Antibody design against an LpdD-like chaperone-like domain

The target was an LpdD-like chaperone-like domain-containing protein from Ligilactobacillus, possibly a single domain of it. The site spanned a helical surface and the neighbouring strands. All structures and binding effects described here were computed, and none was measured in a laboratory.

Target sequence: MEQREFSVTLADYTITLTALQLGRDLFVSITGGDVPHIGTLTSYAKEGVLSLQQFPSHSGRVHKDNVLAERVLTTIKPYLQGNCVLTAGVHVDGITKEQIQASFTMVDQLAEKLAQWLKTEQIMTPLPQYKKS

Starting antibody Fv: VH: EVQLQESGPSLVKPSQTLSLTCSVTGDSVTGDFWSWIRKFPGNKLEYMGYIMLFGSTDYHPSLKSRISITRDTSKNQYYLQLNSVTTEDTATYYCARWHFDYWGQGTSVTVSS VL: DIVLTQSPATLSVTPGDSVSLSCRASQSIGESLHWYQQKSHESPRLLIKYASTLLSGIPSRFSGSGSGTDFTLSINSVETEDFGMYFCQQTFLLLPTFGGGTKLEIK

Structure prediction before any mutation:
Amino acid sequence: MEQREFSVTLADYTITLTALQLGRDLFVSITGGDVPHIGTLTSYAKEGVLSLQQFPSHSGRVHKDNVLAERVLTTIKPYLQGNCVLTAGVHVDGITKEQIQASFTMVDQLAEKLAQWLKTEQIMTPLPQYKKS
Amino acid sequence: EVQLQESGPSLVKPSQTLSLTCSVTGDSVTGDFWSWIRKFPGNKLEYMGYIMLFGSTDYHPSLKSRISITRDTSKNQYYLQLNSVTTEDTATYYCARWHFDYWGQGTSVTVSS
Amino acid sequence: DIVLTQSPATLSVTPGDSVSLSCRASQSIGESLHWYQQKSHESPRLLIKYASTLLSGIPSRFSGSGSGTDFTLSINSVETEDFGMYFCQQTFLLLPTFGGGTKLEIK
Repeated sequence: MEQREFSVTLADYTITLTALQLGRDLFVSITGGDVPHIGTLTSYAKEGVLSLQQFPSHSGRVHKDNVLAERVLTTIKPYLQGNCVLTAGVHVDGITKEQIQASFTMVDQLAEKLAQWLKTEQIMTPLPQYKKS
Repeated sequence: EVQLQESGPSLVKPSQTLSLTCSVTGDSVTGDFWSWIRKFPGNKLEYMGYIMLFGSTDYHPSLKSRISITRDTSKNQYYLQLNSVTTEDTATYYCARWHFDYWGQGTSVTVSS
Repeated sequence: DIVLTQSPATLSVTPGDSVSLSCRASQSIGESLHWYQQKSHESPRLLIKYASTLLSGIPSRFSGSGSGTDFTLSINSVETEDFGMYFCQQTFLLLPTFGGGTKLEIK
């Protein structure tokens, strides 16, 4: 299984994106700040089926964790060969407006790095032939 | 191939509501972020807002009190509603996919009595 | 808001000339700067994303460079089809903004 980790630091904190390639499918974890966690789960099936699960017990604040995952998904979607599951959980104690803004900037940069990696894998990995055996 | 096409009135009176439709083919309105942009006389472009994968929206702060972006997944369309228009809202209106890689042809709207 | 200042406002050239268009940001935006072309009566067309990444289908005579506050779009050997408006756009902040544009016109 291929795995990659990317990090970006801005506004005095870091967001980390970890991607795990499971055959044609992709698992993505977006974490950052003081207490990494799973705040939301976003799923995408190749035929466009989407779902969102929120886990309200992990944060006293809505930091738009799902929007972080959604922005990553829209950037990488052209390079997905199968299903994709994304978790997001970013928490900064006493988060500032600047830090909230920075979270979107950081995930957009991480999404571009992930897209570039997936583009390379797409060239190296042919589409599977489905057989009914 | 992704294609977007704007439709709606070309003339709206001041204080009325401007309503525009973007028809999307080749992609799903639930599969990406979908935006509205306008171009004023004098070639100034302004981002207005977008609708996200699960229906949440984000709007330009100056428009927040009078803008609404919605969608209809069964028709694969999304919409702009701009209330209380003035002559300063005269512009060419574009719909576009979030990465701004696909744009509609644009629709010219004049706000005038 | 991040202000993008494009210069010159108008650039008059002969086909075959090589040109550079400037975009300056009011604060550092890393590489979150994109370039569009808009010809008369057409919608904008994305040419370059993230300062230097050329989109598929865009002629290789177009290139972009820069980071931070100073960005350049270069056209090597301008062709007649290249005349029109060029806009820069930042996506560093949540609210994207556009520059005022540079008109590339025939001398």

Numbering runs sequentially along each chain, not by an antibody scheme. Binder residues are marked heavy or light, and all others are the target's. At the start, the heavy chain covered the helical stretch from Val67 to Lys77 and strand residues around Leu50, while the light chain met Leu10 and the helix from Gln101 to Glu112. Each step was compared with the working design, the best so far.

1. With heavy W98L, light Y50K and light F92S, predicted affinity fell. Heavy position 98 gave up its packing on Arg71 and only grazed Thr74. Light Ser92 hydrogen-bonded to Thr105 but lacked the old ring's contact with Leu10, while light Lys50 still lay against Glu112. Heavy His99 also lost its bond to Thr75. Removing three aromatic rings probably cost too much packing.

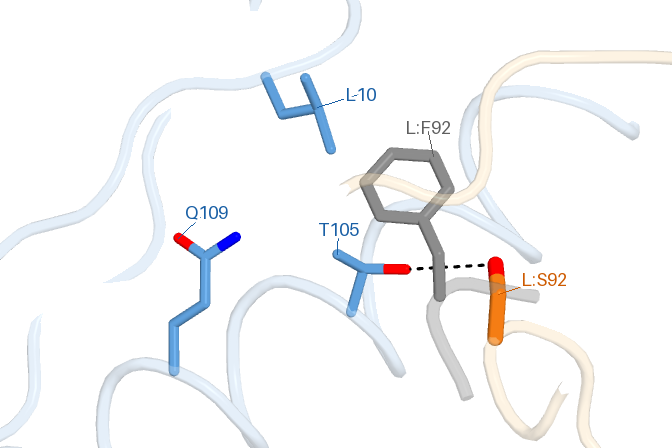
Light F92S near Leu10, Thr105 and Gln109, with the old side chain gray, the new one orange and target residues blue. Dashes in these pictures mark polar contacts in a single prediction; the description keeps to bonds found in a majority of the models.

2. Heavy H99R was predicted to bind better and became the working design. The histidine in CDR-H3 had rested on Thr74 and Thr75, hydrogen-bonding to the latter. Arginine kept that bond and added one to the backbone of Arg71, plausibly because its longer side chain offered more reach and more donors.

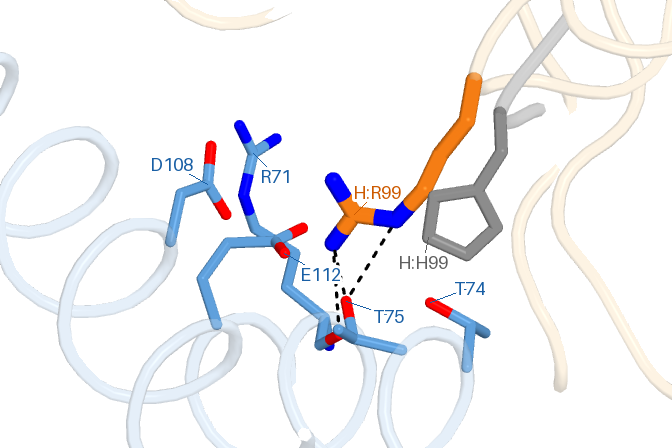
Heavy H99R with Arg71, Thr74, Thr75, Asp108 and Glu112.

3. Heavy W98L with light Y50V was inferior by the score. Heavy Leu98 hardly reached Arg71, where tryptophan had offered a broad face. Light Val50 let go of Glu112, and the salt bridge from light Lys49 to that glutamate disappeared too. New packing on Val67 and Leu50 evidently did not compensate.

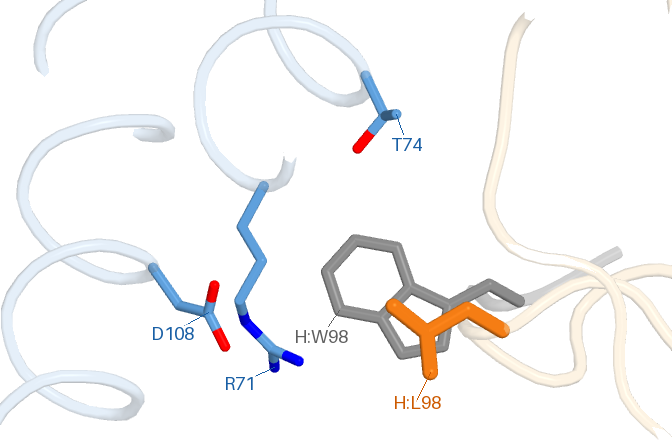
Heavy W98L beside Arg71, Thr74 and Asp108.

4. Heavy F54I and light L94Q together were predicted to bind far worse. The phenylalanine in CDR-H2 had spanned Thr42, Leu50, Ser51, Leu52 and Glu70, whereas isoleucine retained only the last two. Light Gln94 still met Phe104, but set a polar group against its ring. Heavy Arg97 also came near the like-charged Lys77. Any of these could have contributed.

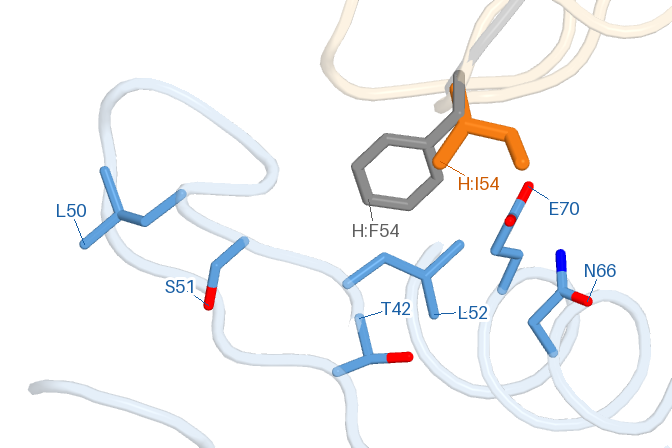
Heavy F54I among Thr42, Leu50, Ser51, Leu52 and Glu70.

5. Heavy G31S with light Y50F was expected to be a weaker binder. Heavy Ser31 added a hydrogen bond to Lys77 alongside the existing backbone one. Light Phe50 still leaned on Glu112, but the bridge from light Lys49 was lost. The tyrosine hydroxyl may have helped organize that polar corner.

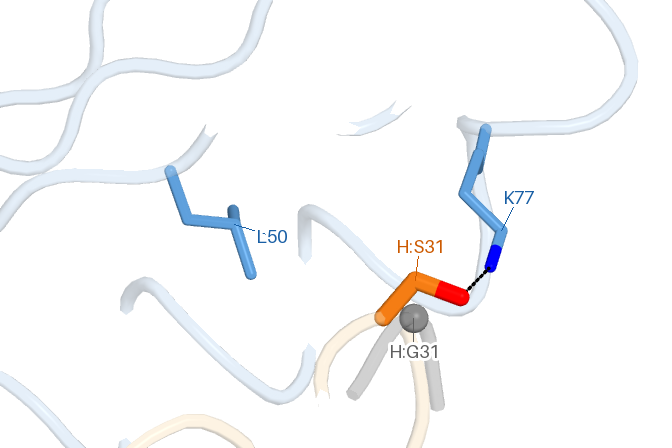
Heavy G31S near Leu50 and Lys77.

6. Predicted affinity fell sharply with heavy F33N and heavy L53Y. Heavy Phe33 had covered Glu70, Arg71 and Thr74, while heavy Leu53 had sat against Glu70 and Thr74, with a backbone bond to the former. The variant could not be placed reliably, so any lost packing or crowding remained conjecture.

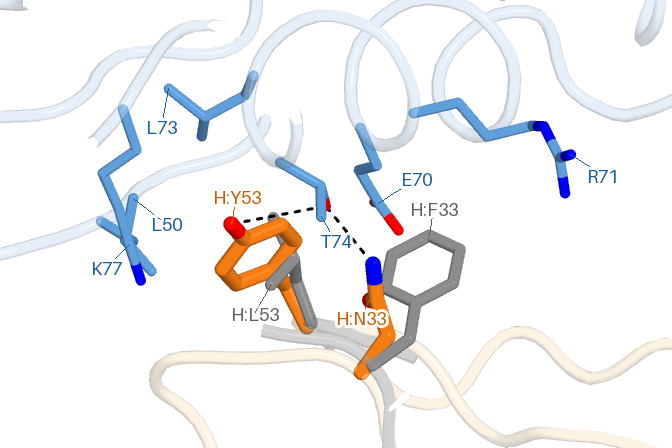
Heavy L53Y and F33N with Leu50, Glu70, Arg71, Leu73, Thr74 and Lys77.

7. Light T91G and light L93G raised predicted affinity, and both were carried forward. Light Thr91 had made no lasting contact, and its replacement only brushed Thr105. Light Gly93 traded packing on Gln101 for backbone hydrogen bonds to Arg71 and Thr105, while light Phe92 lost its own bond to Thr105. The glycines may have let CDR-L3 settle closer to both helices.

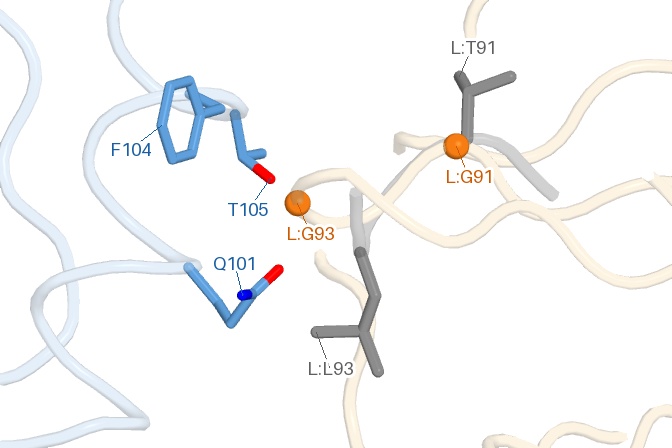
Light L93G and T91G beside Gln101, Phe104 and Thr105.

8. Heavy D32L alone was expected to be a much weaker binder. Leucine lay against Thr74 just as aspartate had, so the contacts did not explain the drop. The carboxylate may have supported the shape of CDR-H1 or complemented the nearby Lys77.

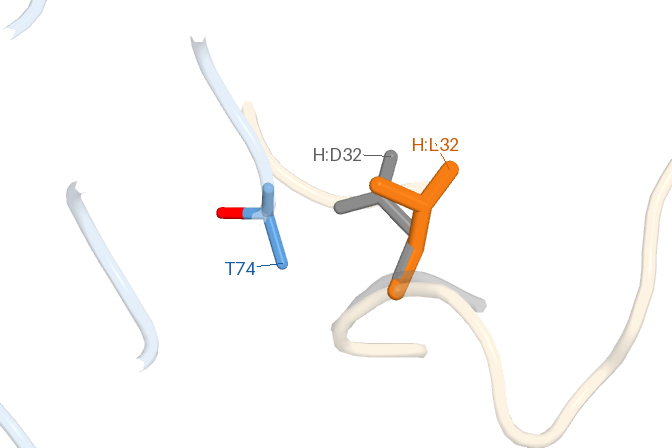
Heavy D32L next to Thr74.

9. Heavy F54A was predicted to bind worse. Alanine touched Val49 and Leu52 and made a backbone bond to Glu70, but abandoned Thr42, Leu50 and Ser51. Contacts shifted elsewhere too, with heavy Asp32 gaining a bridge to Lys77 and the light chain losing packing on Glu112 and Leu10. The ring probably anchored the binder on the strands.

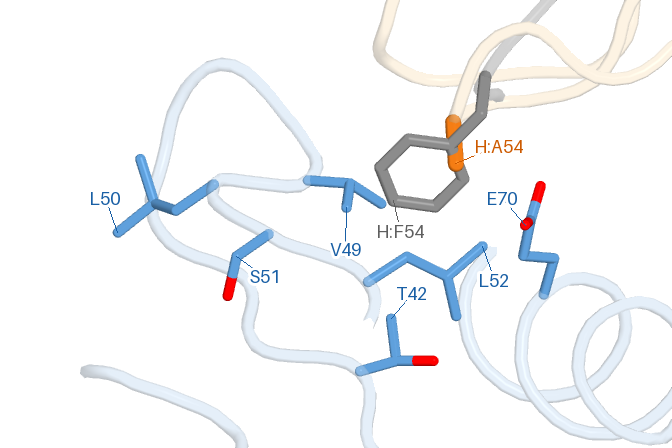
Heavy F54A with Thr42, Val49, Leu50, Ser51, Leu52 and Glu70.

10. Heavy G31T, light G30D and light F92Y proved superior by the score and entered the working design. Heavy Thr31 kept the backbone bond to Lys77, added another hydrogen bond to it, and nestled against Tyr44 and Gly48. Light Asp30 reached Gln109 with a hydrogen bond where glycine had held nothing. Light Tyr92 stayed on Thr105 but left Leu10, and heavy Asp32 gained a salt bridge to Lys77. The richer polar network was a plausible cause, though no single swap could be credited.

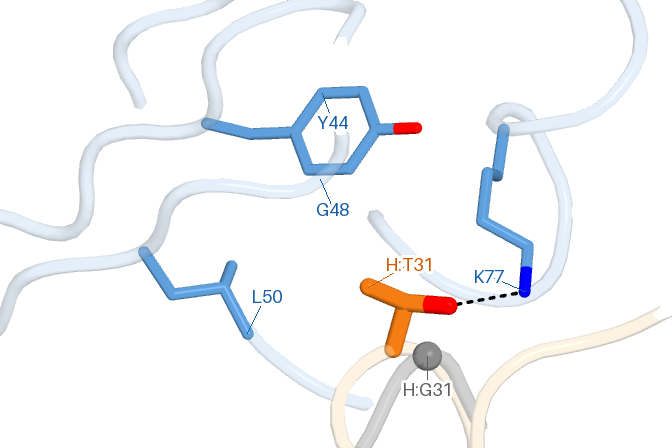
Heavy G31T among Tyr44, Gly48, Leu50 and Lys77.

11. Heavy T30A, light Y50H and light Y92R lowered predicted affinity. Heavy position 30 remained marginal and light Arg92 still met Thr105, but light His50 made only slight contact with Glu112. Hydrogen bonds from light Asp30 to Gln109, light Gly93 to Arg71 and light Leu94 to Gln101 all vanished, suggesting a less well seated light chain.

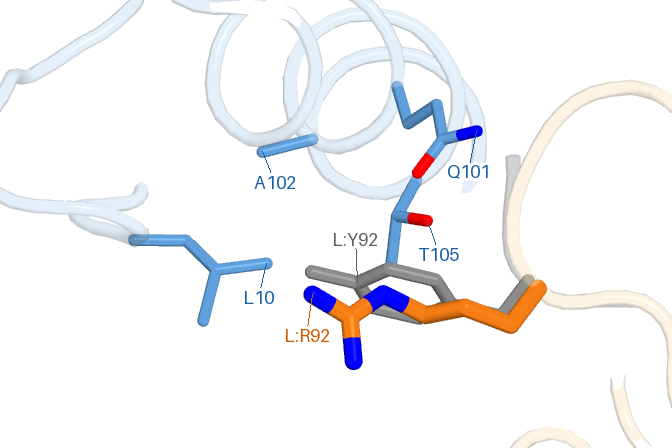
Light Y92R near Leu10, Gln101, Ala102 and Thr105.

12. The combination of heavy D27T, light K49I and light Y92I was far inferior by the score. The first two swaps removed salt bridges to Lys77 and Glu112, respectively, and neither replacement held the target. Light Ile92 kept contact with Thr105. Losing charge pairs on both helices was a likely cause, although packing on Tyr44 and a bond to Gln101 went as well.

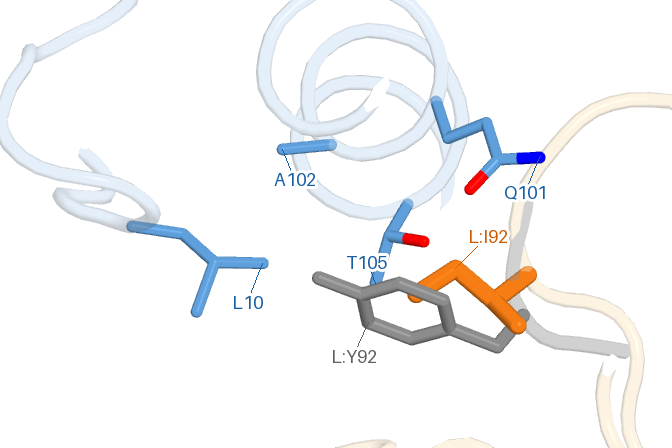
Light Y92I with Leu10, Gln101, Ala102 and Thr105.

13. Heavy T30M left predicted affinity about the same and was not kept. Threonine had skimmed Leu50, and methionine merely skimmed both Gly48 and Leu50. Heavy Thr31 picked up packing on Leu50, to no clear benefit.

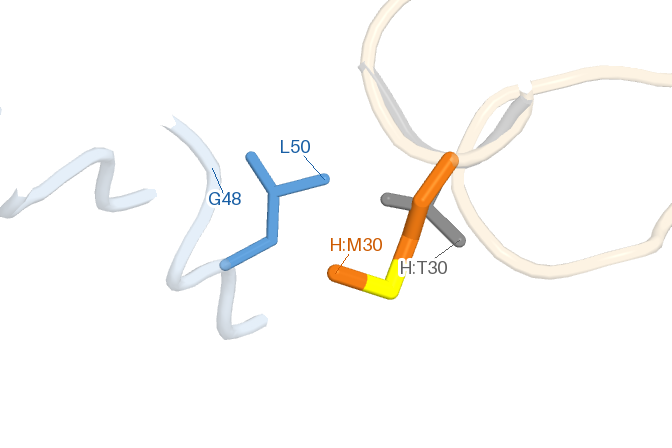
Heavy T30M beside Gly48 and Leu50.

14. Heavy D32S with light D30H was expected to bind more weakly. Heavy Ser32 reduced the Lys77 salt bridge to a hydrogen bond and left Thr74. Light His30 exchanged the bond to Gln109 for packing on Leu10, and CDR-L3 lost backbone bonds to Arg71 and Gln101. As in step 8, the outcome was consistent with a preference for an acid at heavy position 32.

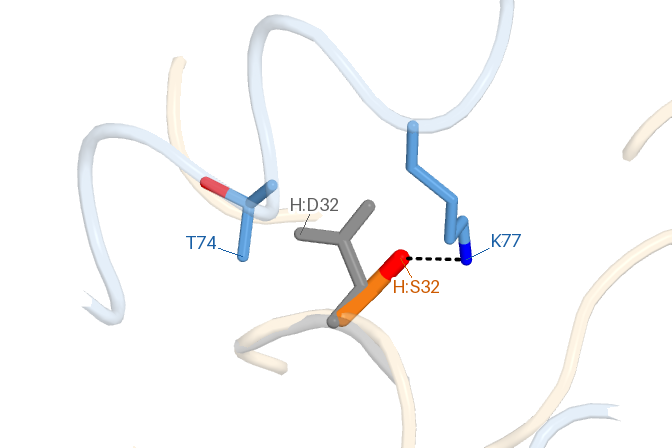
Heavy D32S near Thr74 and Lys77.

15. Heavy T30W, heavy F54Y and light G93W were predicted to bind worse. Heavy Trp30 bonded to the backbone of Gly48, and heavy Tyr54 to those of Ser51 and Leu52, though it left Thr42. Light Trp93 rested on Gln101 without the glycine's bonds to Arg71 and Thr105. Bonds to Glu70 and Gln109 were also lost, so the added bulk may have displaced more than it gained.

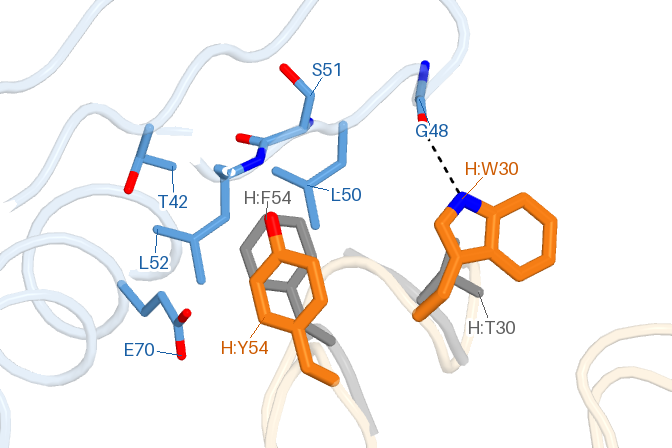
Heavy F54Y and T30W with Thr42, Gly48, Leu50, Ser51, Leu52 and Glu70.

The best design was the one from step 10, carrying heavy G31T and H99R with light G30D, T91G, F92Y and L93G. It was predicted to bind far better than the start, with a confidently modelled interface.

Final sequence: VH: EVQLQESGPSLVKPSQTLSLTCSVTGDSVTTDFWSWIRKFPGNKLEYMGYIMLFGSTDYHPSLKSRISITRDTSKNQYYLQLNSVTTEDTATYYCARWRFDYWGQGTSVTVSS VL: DIVLTQSPATLSVTPGDSVSLSCRASQSIDESLHWYQQKSHESPRLLIKYASTLLSGIPSRFSGSGSGTDFTLSINSVETEDFGMYFCQQGYGLLPTFGGGTKLEIK

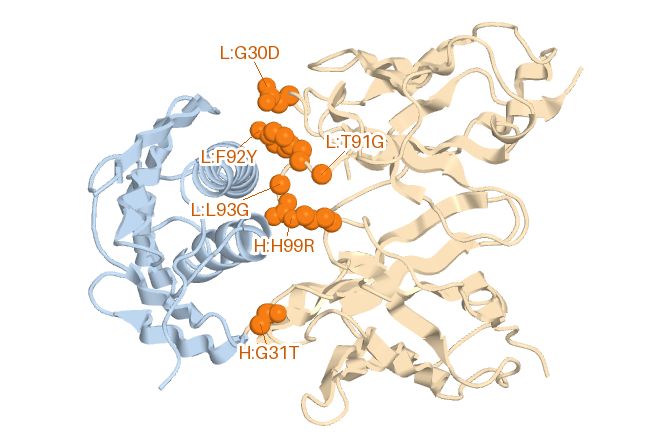
The final complex, with the target pale blue, the binder pale orange and side chains that differ from the start as orange spheres.

Overall, the predictions favored a packed centre flanked by charge pairs. Single swaps supported phenylalanine at heavy 54 on the strands, arginine at heavy 99 donating hydrogen bonds to the helix around Thr75, and aspartate at heavy 32 near Lys77. Combined swaps, less conclusively, favored keeping heavy Phe33, Leu53 and Trp98 over the Glu70 to Thr74 stretch, with heavy Asp27 and Thr31 around Lys77. On the light chain they favored Lys49 and Tyr50 at Glu112, Asp30 at Gln109, Leu94 on Phe104, and an aromatic residue at 92 between glycines at 91 and 93. Heavy position 30 offered little. The changes to avoid, by these predictions, were shrinking the aromatic contacts, neutralizing the salt bridges and putting bulk at light 93.